# Side-chain replacements in a nanobody directed at PaaC

The target is the bacterial phenylacetate-CoA oxygenase subunit PaaC: MKNEEALFRYAVRMGDNSLVLGHRLSEWCGHGPQLEEDIAQTNIALDLIGQARNYLTYAGEVEGKGRSEDDLAYLRTDREYLNVHLVELHKGDYAYTIARSFLFDAFHLALQQALTTSTDERLKGIAEKAVKEVAYHLRHSSEWLIRFGDGTDESHERAQNALDDLWRYTGELFVPDEAEEVLAKAGVVPHLKDIQAEWSATVDRVLKEATLKRPADGWMASGGKKGVHTEHLGPMLAEMQTLQRTYPGVEW

The starting binder is a 121-residue nanobody (VHH): ELQLVESGGGLVQAGGSLTVSCAASGSSISNYDMGWSRQAPGKERELVALIQNSGKIIYADTVKGRFTISRDNAKNTLYLQMNSLKPEDTAMYYCAALLRDKEDYYQTEYWGQGTQVTVSG

A model of the two together, with the target as the first chain:
Amino acid sequence: MKNEEALFRYAVRMGDNSLVLGHRLSEWCGHGPQLEEDIAQTNIALDLIGQARNYLTYAGEVEGKGRSEDDLAYLRTDREYLNVHLVELHKGDYAYTIARSFLFDAFHLALQQALTTSTDERLKGIAEKAVKEVAYHLRHSSEWLIRFGDGTDESHERAQNALDDLWRYTGELFVPDEAEEVLAKAGVVPHLKDIQAEWSATVDRVLKEATLKRPADGWMASGGKKGVHTEHLGPMLAEMQTLQRTYPGVEW
Amino acid sequence: ELQLVESGGGLVQAGGSLTVSCAASGSSISNYDMGWSRQAPGKERELVALIQNSGKIIYADTVKGRFTISRDNAKNTLYLQMNSLKPEDTAMYYCAALLRDKEDYYQTEYWGQGTQVTVSG
């Protein structure tokens, strides 16, 4: 795989991860457990959608075929989306959303911090802006996870069940595809093993504080990096892509 | 200090339209993320729409395609155009201004007094 093709796929994945997670979090708008959390989730969703626009804009430029960020967001099928499975799962209850966000935020922050030293000036610039946003996202999801873990017996059980169910989706974050291998070898992006080490340290620290147990490793879901998705992605994309065309003024 | 005053509420037939406004004073709304929340009788307050100072917008799923949030920075006013109104939209509607300090991970919220929207039929 040539460096330009690898860069295109990498930028598309960065955009797709943020876009899909952003839309899942936006489903809480008007439905949060309290108004403050409703606002927080909506702001976090908007941050992630903005990151997605930045990465997909760059992806369109790298591709050089005249596709805009809107073209990439609205005109690709689920088979063309390269996001990991973790971000496309249905929102569940609030504990499930918080646990999913925490597991991704810990990865996303480590990754964006490492990208601030990328030799690619555009990845570096996007990451420099994204790091501040994702630091806030991880603090928010960590604090909520701790509240669930140290709360009532019911809130603890919901958080633990969410972690146990989500754990099989974390392995995909750290299994590089060809694009990630090419760019890491070229010194453009971090090696995912280093990101995994930082992720593990953050997860262990926060779960200990939350009095939650780290789930046992086992079978890990995969395929999102190759365009093979769960049943959750297709309906989300259909809704997102239909609403933009039908109702002018609605943002993706 | 920022002050927010909502207006334009009233009684509307189901299927009708209404625009509510939020006049701001004391500071420019261009510096804030702005939003609308609502509280129906016996229910918790819920977010309806949020517009970031960058212009990015999210709507609650229950109002997508029917409601439009907009701001006019020159008039220092936030708007919510509500179309195809349903009895379920009956609520007190509150304007919000939000200042996020992402470096300290803290958010300051300013709220208006609300304006009542009642949808009959």

The site is largely helical. It comprises target residues from Ser26 to Gly50, including a loop at Cys29 to His31, and a second helical stretch around Tyr136 and Arg139. Numbering is sequential along each chain and follows no antibody scheme. All structures and effects on binding described here are computed, not measured. Each trial makes one replacement in the parent sequence, the best design up to that point.

## Trial 1: Q107P

Replacing Gln107 in CDR3 with proline is predicted to impair binding. The glutamine only grazes target Ile39 and Asn43, and the variant cannot be placed reliably, so the contacts do not explain the loss. The parent sequence is unchanged.

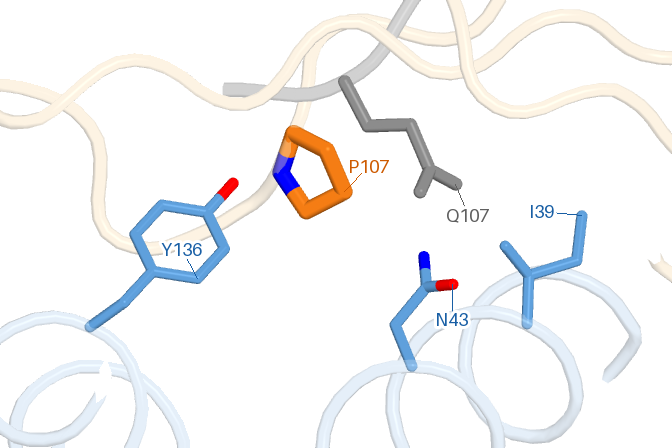
Q107P near target Ile39, Asn43 and Tyr136, with the old side chain in gray, the new one in orange and target residues in blue. Throughout, dashed lines are the polar contacts of just the one model drawn; only those that persist from model to model count as bonds in the text.

## Trial 2: R100Y

With tyrosine in place of CDR3 Arg100, the design is far inferior by the score. The arginine forms a salt bridge with target Asp47, whereas the variant has no dependable bound model. Loss of the charge pair is a likely cause, and Arg100 stays.

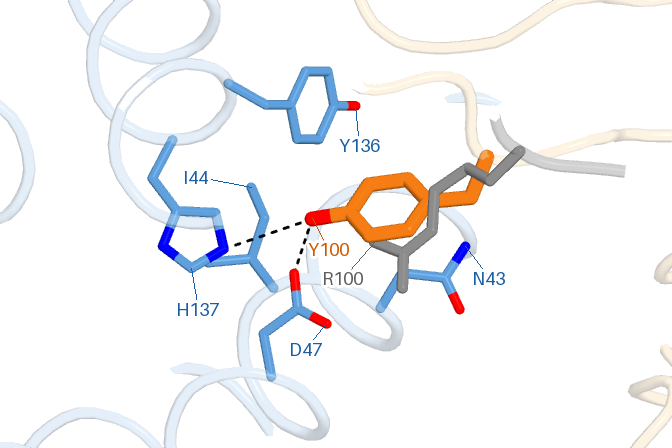
R100Y beside target Asn43, Asp47 and Tyr136.

## Trial 3: E109Y

The modelled interface improves when Glu109 in CDR3 becomes tyrosine. The glutamate lies close to target Glu36, another negative charge. Tyrosine instead rests against Glu36 and Ile39 and hydrogen-bonds to the Glu36 backbone, while binder Gln52 gains a hydrogen bond to the backbone of target Asn43. Relief of repulsion and added packing probably both contribute. E109Y enters the parent sequence.

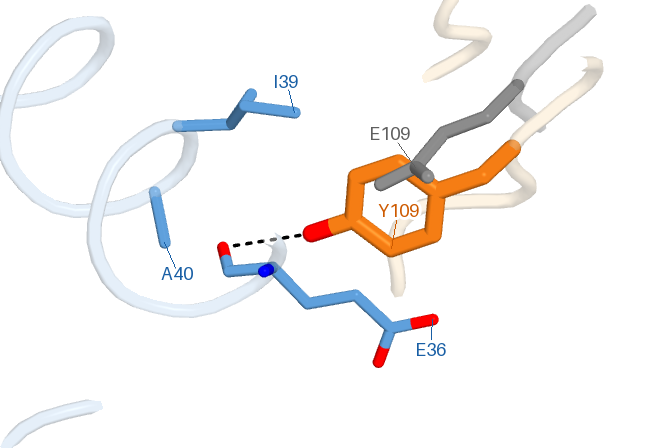
E109Y beside target Glu36, Ile39 and Ala40.

## Trial 4: I58T

Threonine at CDR2 position 58 is predicted to impair binding severely. The original isoleucine nestles among target Ser26, Cys29, Thr42, Ala45 and Leu46. The variant's placement is uncertain, but a smaller, polar side chain would plausibly fill this largely nonpolar patch less well. Ile58 is retained.

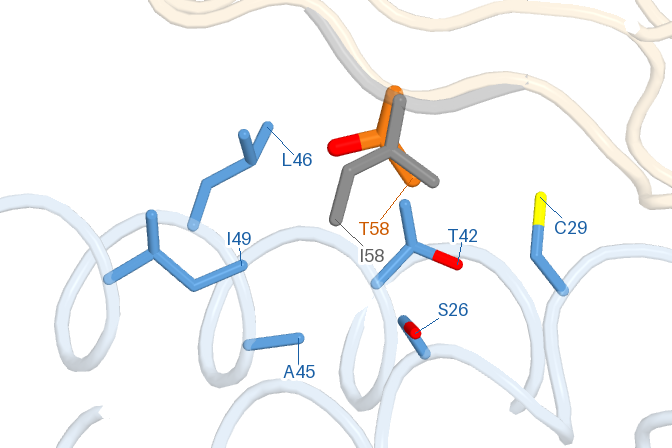
I58T laid onto the parent's pose, among target Ser26, Cys29, Thr42, Ala45 and Leu46.

## Trial 5: Q107P

Proline at position 107, now tested alongside Tyr109, is superior by the score. In this parent, binder Gln107 hydrogen-bonds to target Tyr136. Proline only brushes that residue, and binder Tyr105 loses its contact with target Ala135, so the contacts do not account for the gain.

Proline restricts the backbone and may favor a CDR3 shape that is useful only once Tyr109 is present, which would also fit trial 1. Q107P is carried forward.

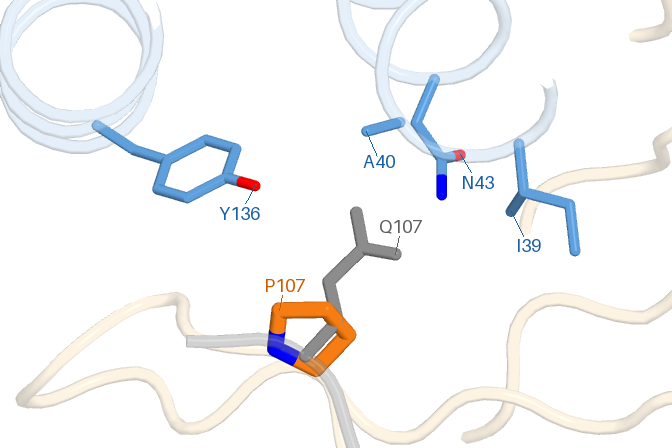
Q107P near target Ile39, Ala40, Asn43 and Tyr136.

## Trial 6: I58T

When I58T is repeated in the parent containing Pro107, the modelled interface deteriorates sharply. Binder Ile58 covers the same target patch as before, and the threonine variant again lacks a credible bound arrangement. The repeat supports a need for nonpolar bulk here, and the replacement is dropped.

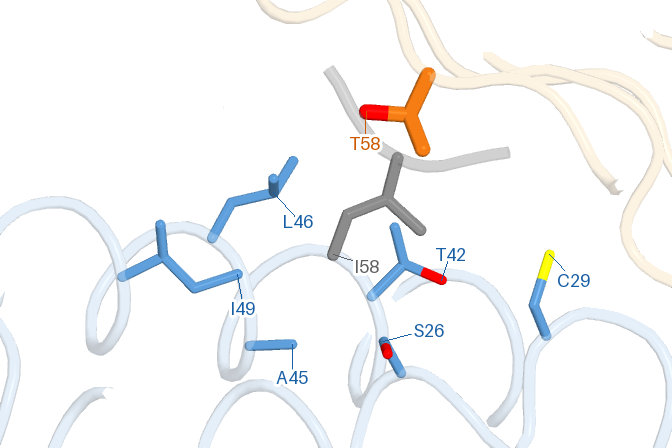
I58T among target Ser26, Cys29, Thr42, Ala45 and Leu46.

## Trial 7: R100H

Histidine at binder position 100 is far inferior to arginine by the score. Arg100 now lies against target Asn43 as well as pairing with Asp47, while the variant gives no trustworthy pose. Histidine is shorter and mostly uncharged at neutral pH, so it probably cannot sustain the salt bridge. The parent sequence stands.

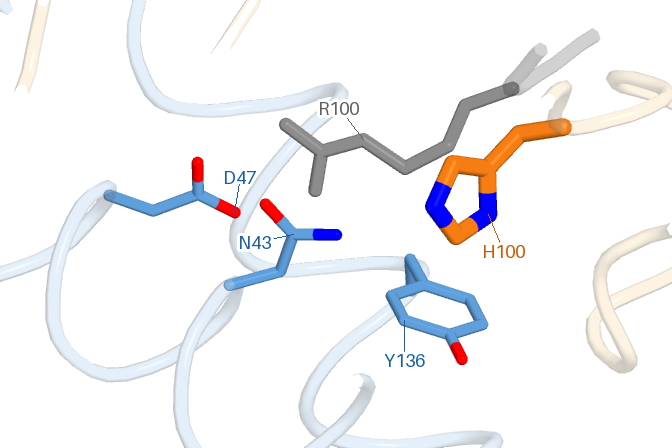
R100H laid onto the parent's pose, beside target Asn43, Asp47 and Tyr136.

## Trial 8: D104E

Lengthening CDR3 Asp104 to glutamate leaves predicted binding about the same. The aspartate makes only marginal contact with target Tyr136 and Arg139. Glu104 hydrogen-bonds to Arg139 through its backbone, and binder Tyr106 gains contact with target Glu36. These additions bring no clear advantage, and the replacement is not adopted.

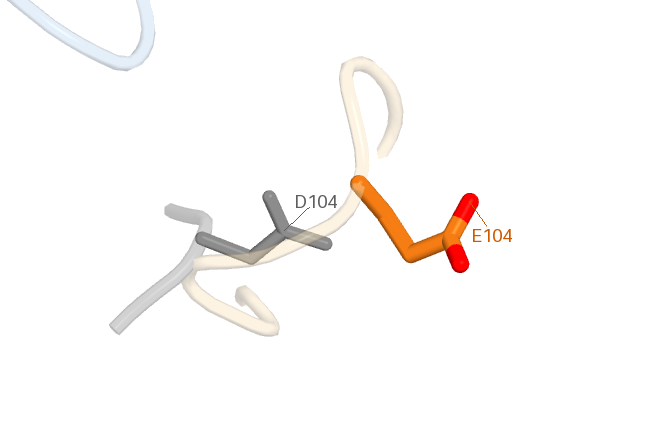
D104E with the old binder laid onto the new pose and no target residue close enough to be drawn.

## Trial 9: G55A

Alanine in place of CDR2 Gly55 is predicted to impair binding. Neither residue touches the target consistently, so the contacts offer no explanation. Glycine may permit a loop conformation that alanine strains, and it remains in the parent sequence.

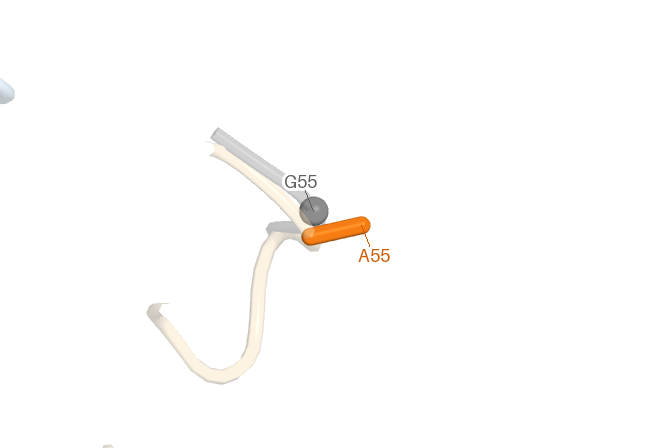
G55A, with no target residue close enough to be drawn.

## Trial 10: L98F

The modelled interface deteriorates greatly when CDR3 Leu98 becomes phenylalanine. Both side chains lie against target Ile39, but the variant loses the hydrogen bond between binder Asp61 and target His31. The larger ring may shift the nanobody enough to disturb this framework contact. Leu98 is kept.

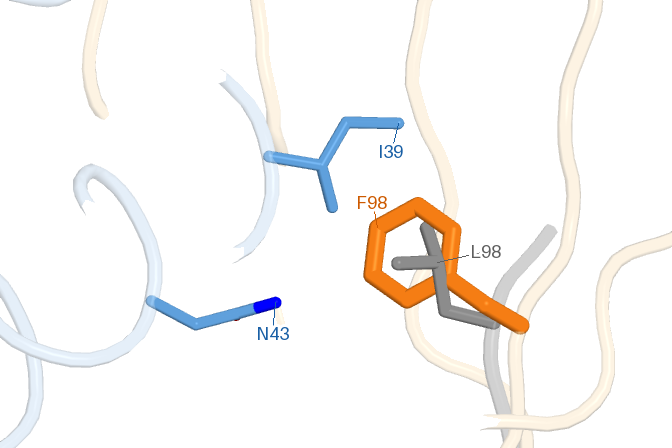
L98F beside target Ile39 and Asn43.

## Trial 11: Y109R

Exchanging binder Tyr109 for arginine gives a design that is inferior by the score. Arginine forms a salt bridge with target Glu36 but gives up the tyrosine's contact with Ile39, and binder Arg100 no longer rests on target Asn43. Tyrosine thus outperforms both an acidic and a basic residue here, suggesting that covering Ile39 matters more than pairing charges. Tyr109 stays.

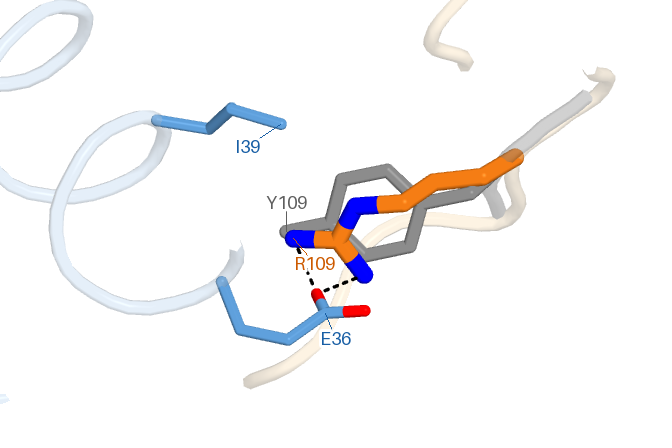
Y109R beside target Glu36 and Ile39.

## Trial 12: L98D

Aspartate at binder position 98 is predicted to impair binding strongly. Leucine's contact with target Ile39 disappears, and the aspartate scarcely reaches Asn43. Binder Lys56 also loses its packing and hydrogen bond with target Leu46, and binder Arg100 its packing with Asn43.

Together with L98F, this suggests that the position needs a nonpolar side chain of moderate size. The replacement is discarded.

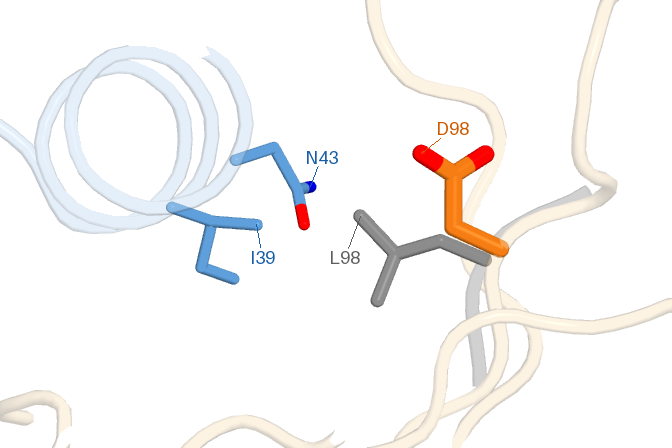
L98D beside target Ile39 and Asn43.

## Trial 13: Y106E

With glutamate replacing CDR3 Tyr106, the design is far superior by the score. The tyrosine lies against target Tyr136 and hydrogen-bonds to Glu143, whereas glutamate forms a salt bridge with target Arg139.

Other contacts change with it. Binder Glu103 gains a salt bridge to target Lys132, binder Tyr105 settles against the same lysine, and Asp33 in CDR1 hydrogen-bonds to target Asn43. Binder Lys56 loses its hydrogen bond to the backbone of target Leu46. A more acidic loop appears to suit the two basic residues on this target helix, although the gain cannot be assigned to a single contact. Y106E joins the parent sequence.

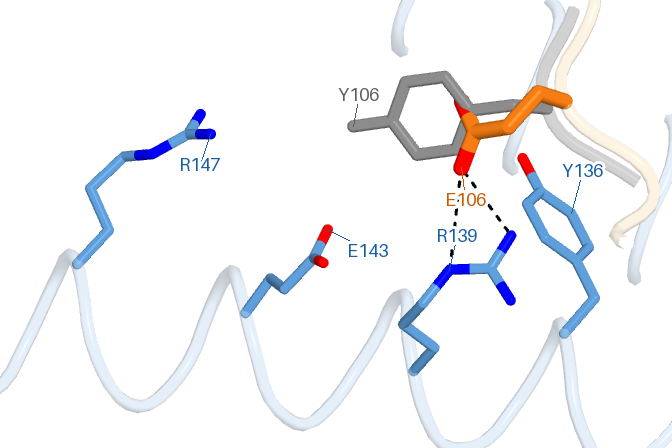
Y106E near target Tyr136, Arg139, Glu143 and Arg147.

## Trial 14: D104Q

Changing binder Asp104 to glutamine makes the modelled interface deteriorate markedly. In this parent, the Asp104 backbone hydrogen-bonds to target Arg139, which the glutamine merely skims. Binder Tyr105 leaves target Lys132, Glu133 and Tyr136 for Arg139, and binder Arg100 gains contact with Tyr136.

Since glutamate is tolerated at position 104, albeit in an earlier parent, negative charge may help to position the loop. Asp104 is retained.

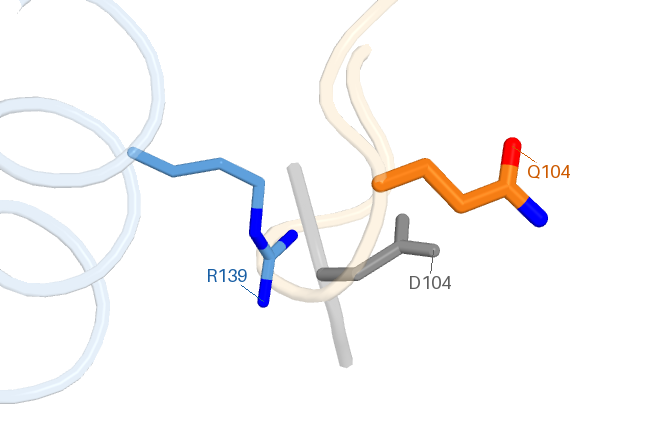
D104Q beside target Arg139.

## Trial 15: R100E

Reversing the charge of binder Arg100 with glutamate is predicted to impair binding severely. The salt bridge to target Asp47 is lost, leaving only faint contact with Asn43 and Tyr136. Binder Glu103 and Tyr105 also part from target Lys132, and binder Asp104 loses its hydrogen bond to Arg139.

Repulsion from Asp47 may contribute, but the tyrosine and histidine results suggest that removing the long, positive side chain is already costly. The parent sequence is unchanged.

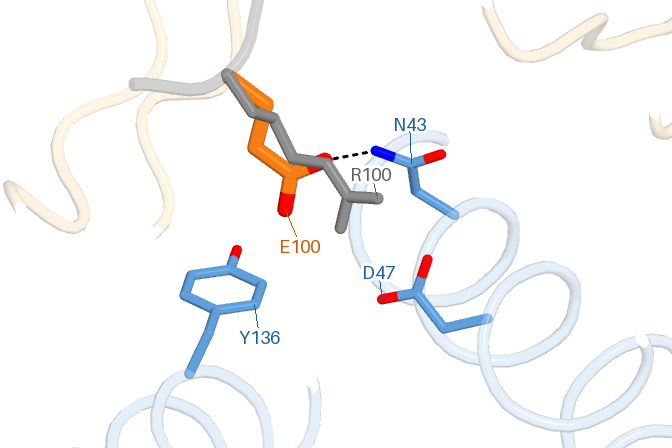
R100E beside target Asn43, Asp47 and Tyr136.

## Final design: Y106E, Q107P and E109Y

The best design, from trial 13, is far superior to the start by the score, and its interface is predicted with confidence.

Its sequence is: ELQLVESGGGLVQAGGSLTVSCAASGSSISNYDMGWSRQAPGKERELVALIQNSGKIIYADTVKGRFTISRDNAKNTLYLQMNSLKPEDTAMYYCAALLRDKEDYEPTYYWGQGTQVTVSG

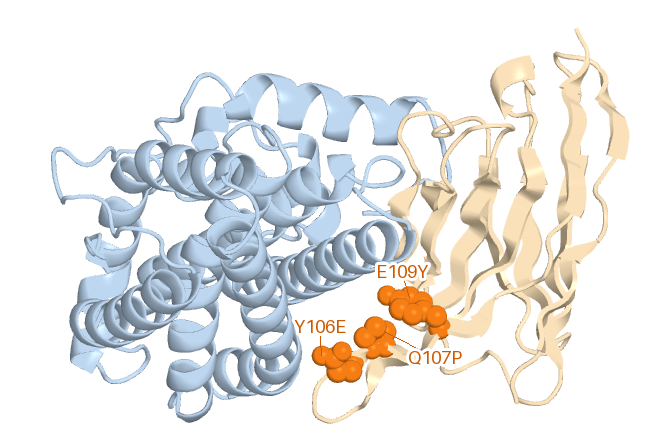
The final complex, with the target in pale blue, the binder in pale orange and the side chains changed by Y106E, Q107P and E109Y as orange spheres.

## What the predictions favor against PaaC

Along the target helix bearing Ile39 and Leu46, the predictions favor well-fitted nonpolar packing: isoleucine at binder position 58, leucine at 98 and tyrosine at 109. Binder Leu47, Leu50 and Trp111 extend this surface, and Asp33, Gln52 and Asp61 add hydrogen bonds, although no trial varies these residues.

In CDR3, the predictions also favor complementary charges. Binder Arg100 pairs with target Asp47, while Glu106 and the untested Glu103 pair with target Arg139 and Lys132, respectively. An acidic residue at binder position 104, glycine at 55 and, with Tyr109 present, proline at 107 are preferred too, possibly for their effects on loop shape.

The changes to avoid in the binder are a small polar residue at 58, an aromatic or acidic residue at 98, loss of Arg100, alanine at 55 and glutamine at 104. Charged residues are also disfavored at 109, where even a new salt bridge does not appear to make up for lost packing.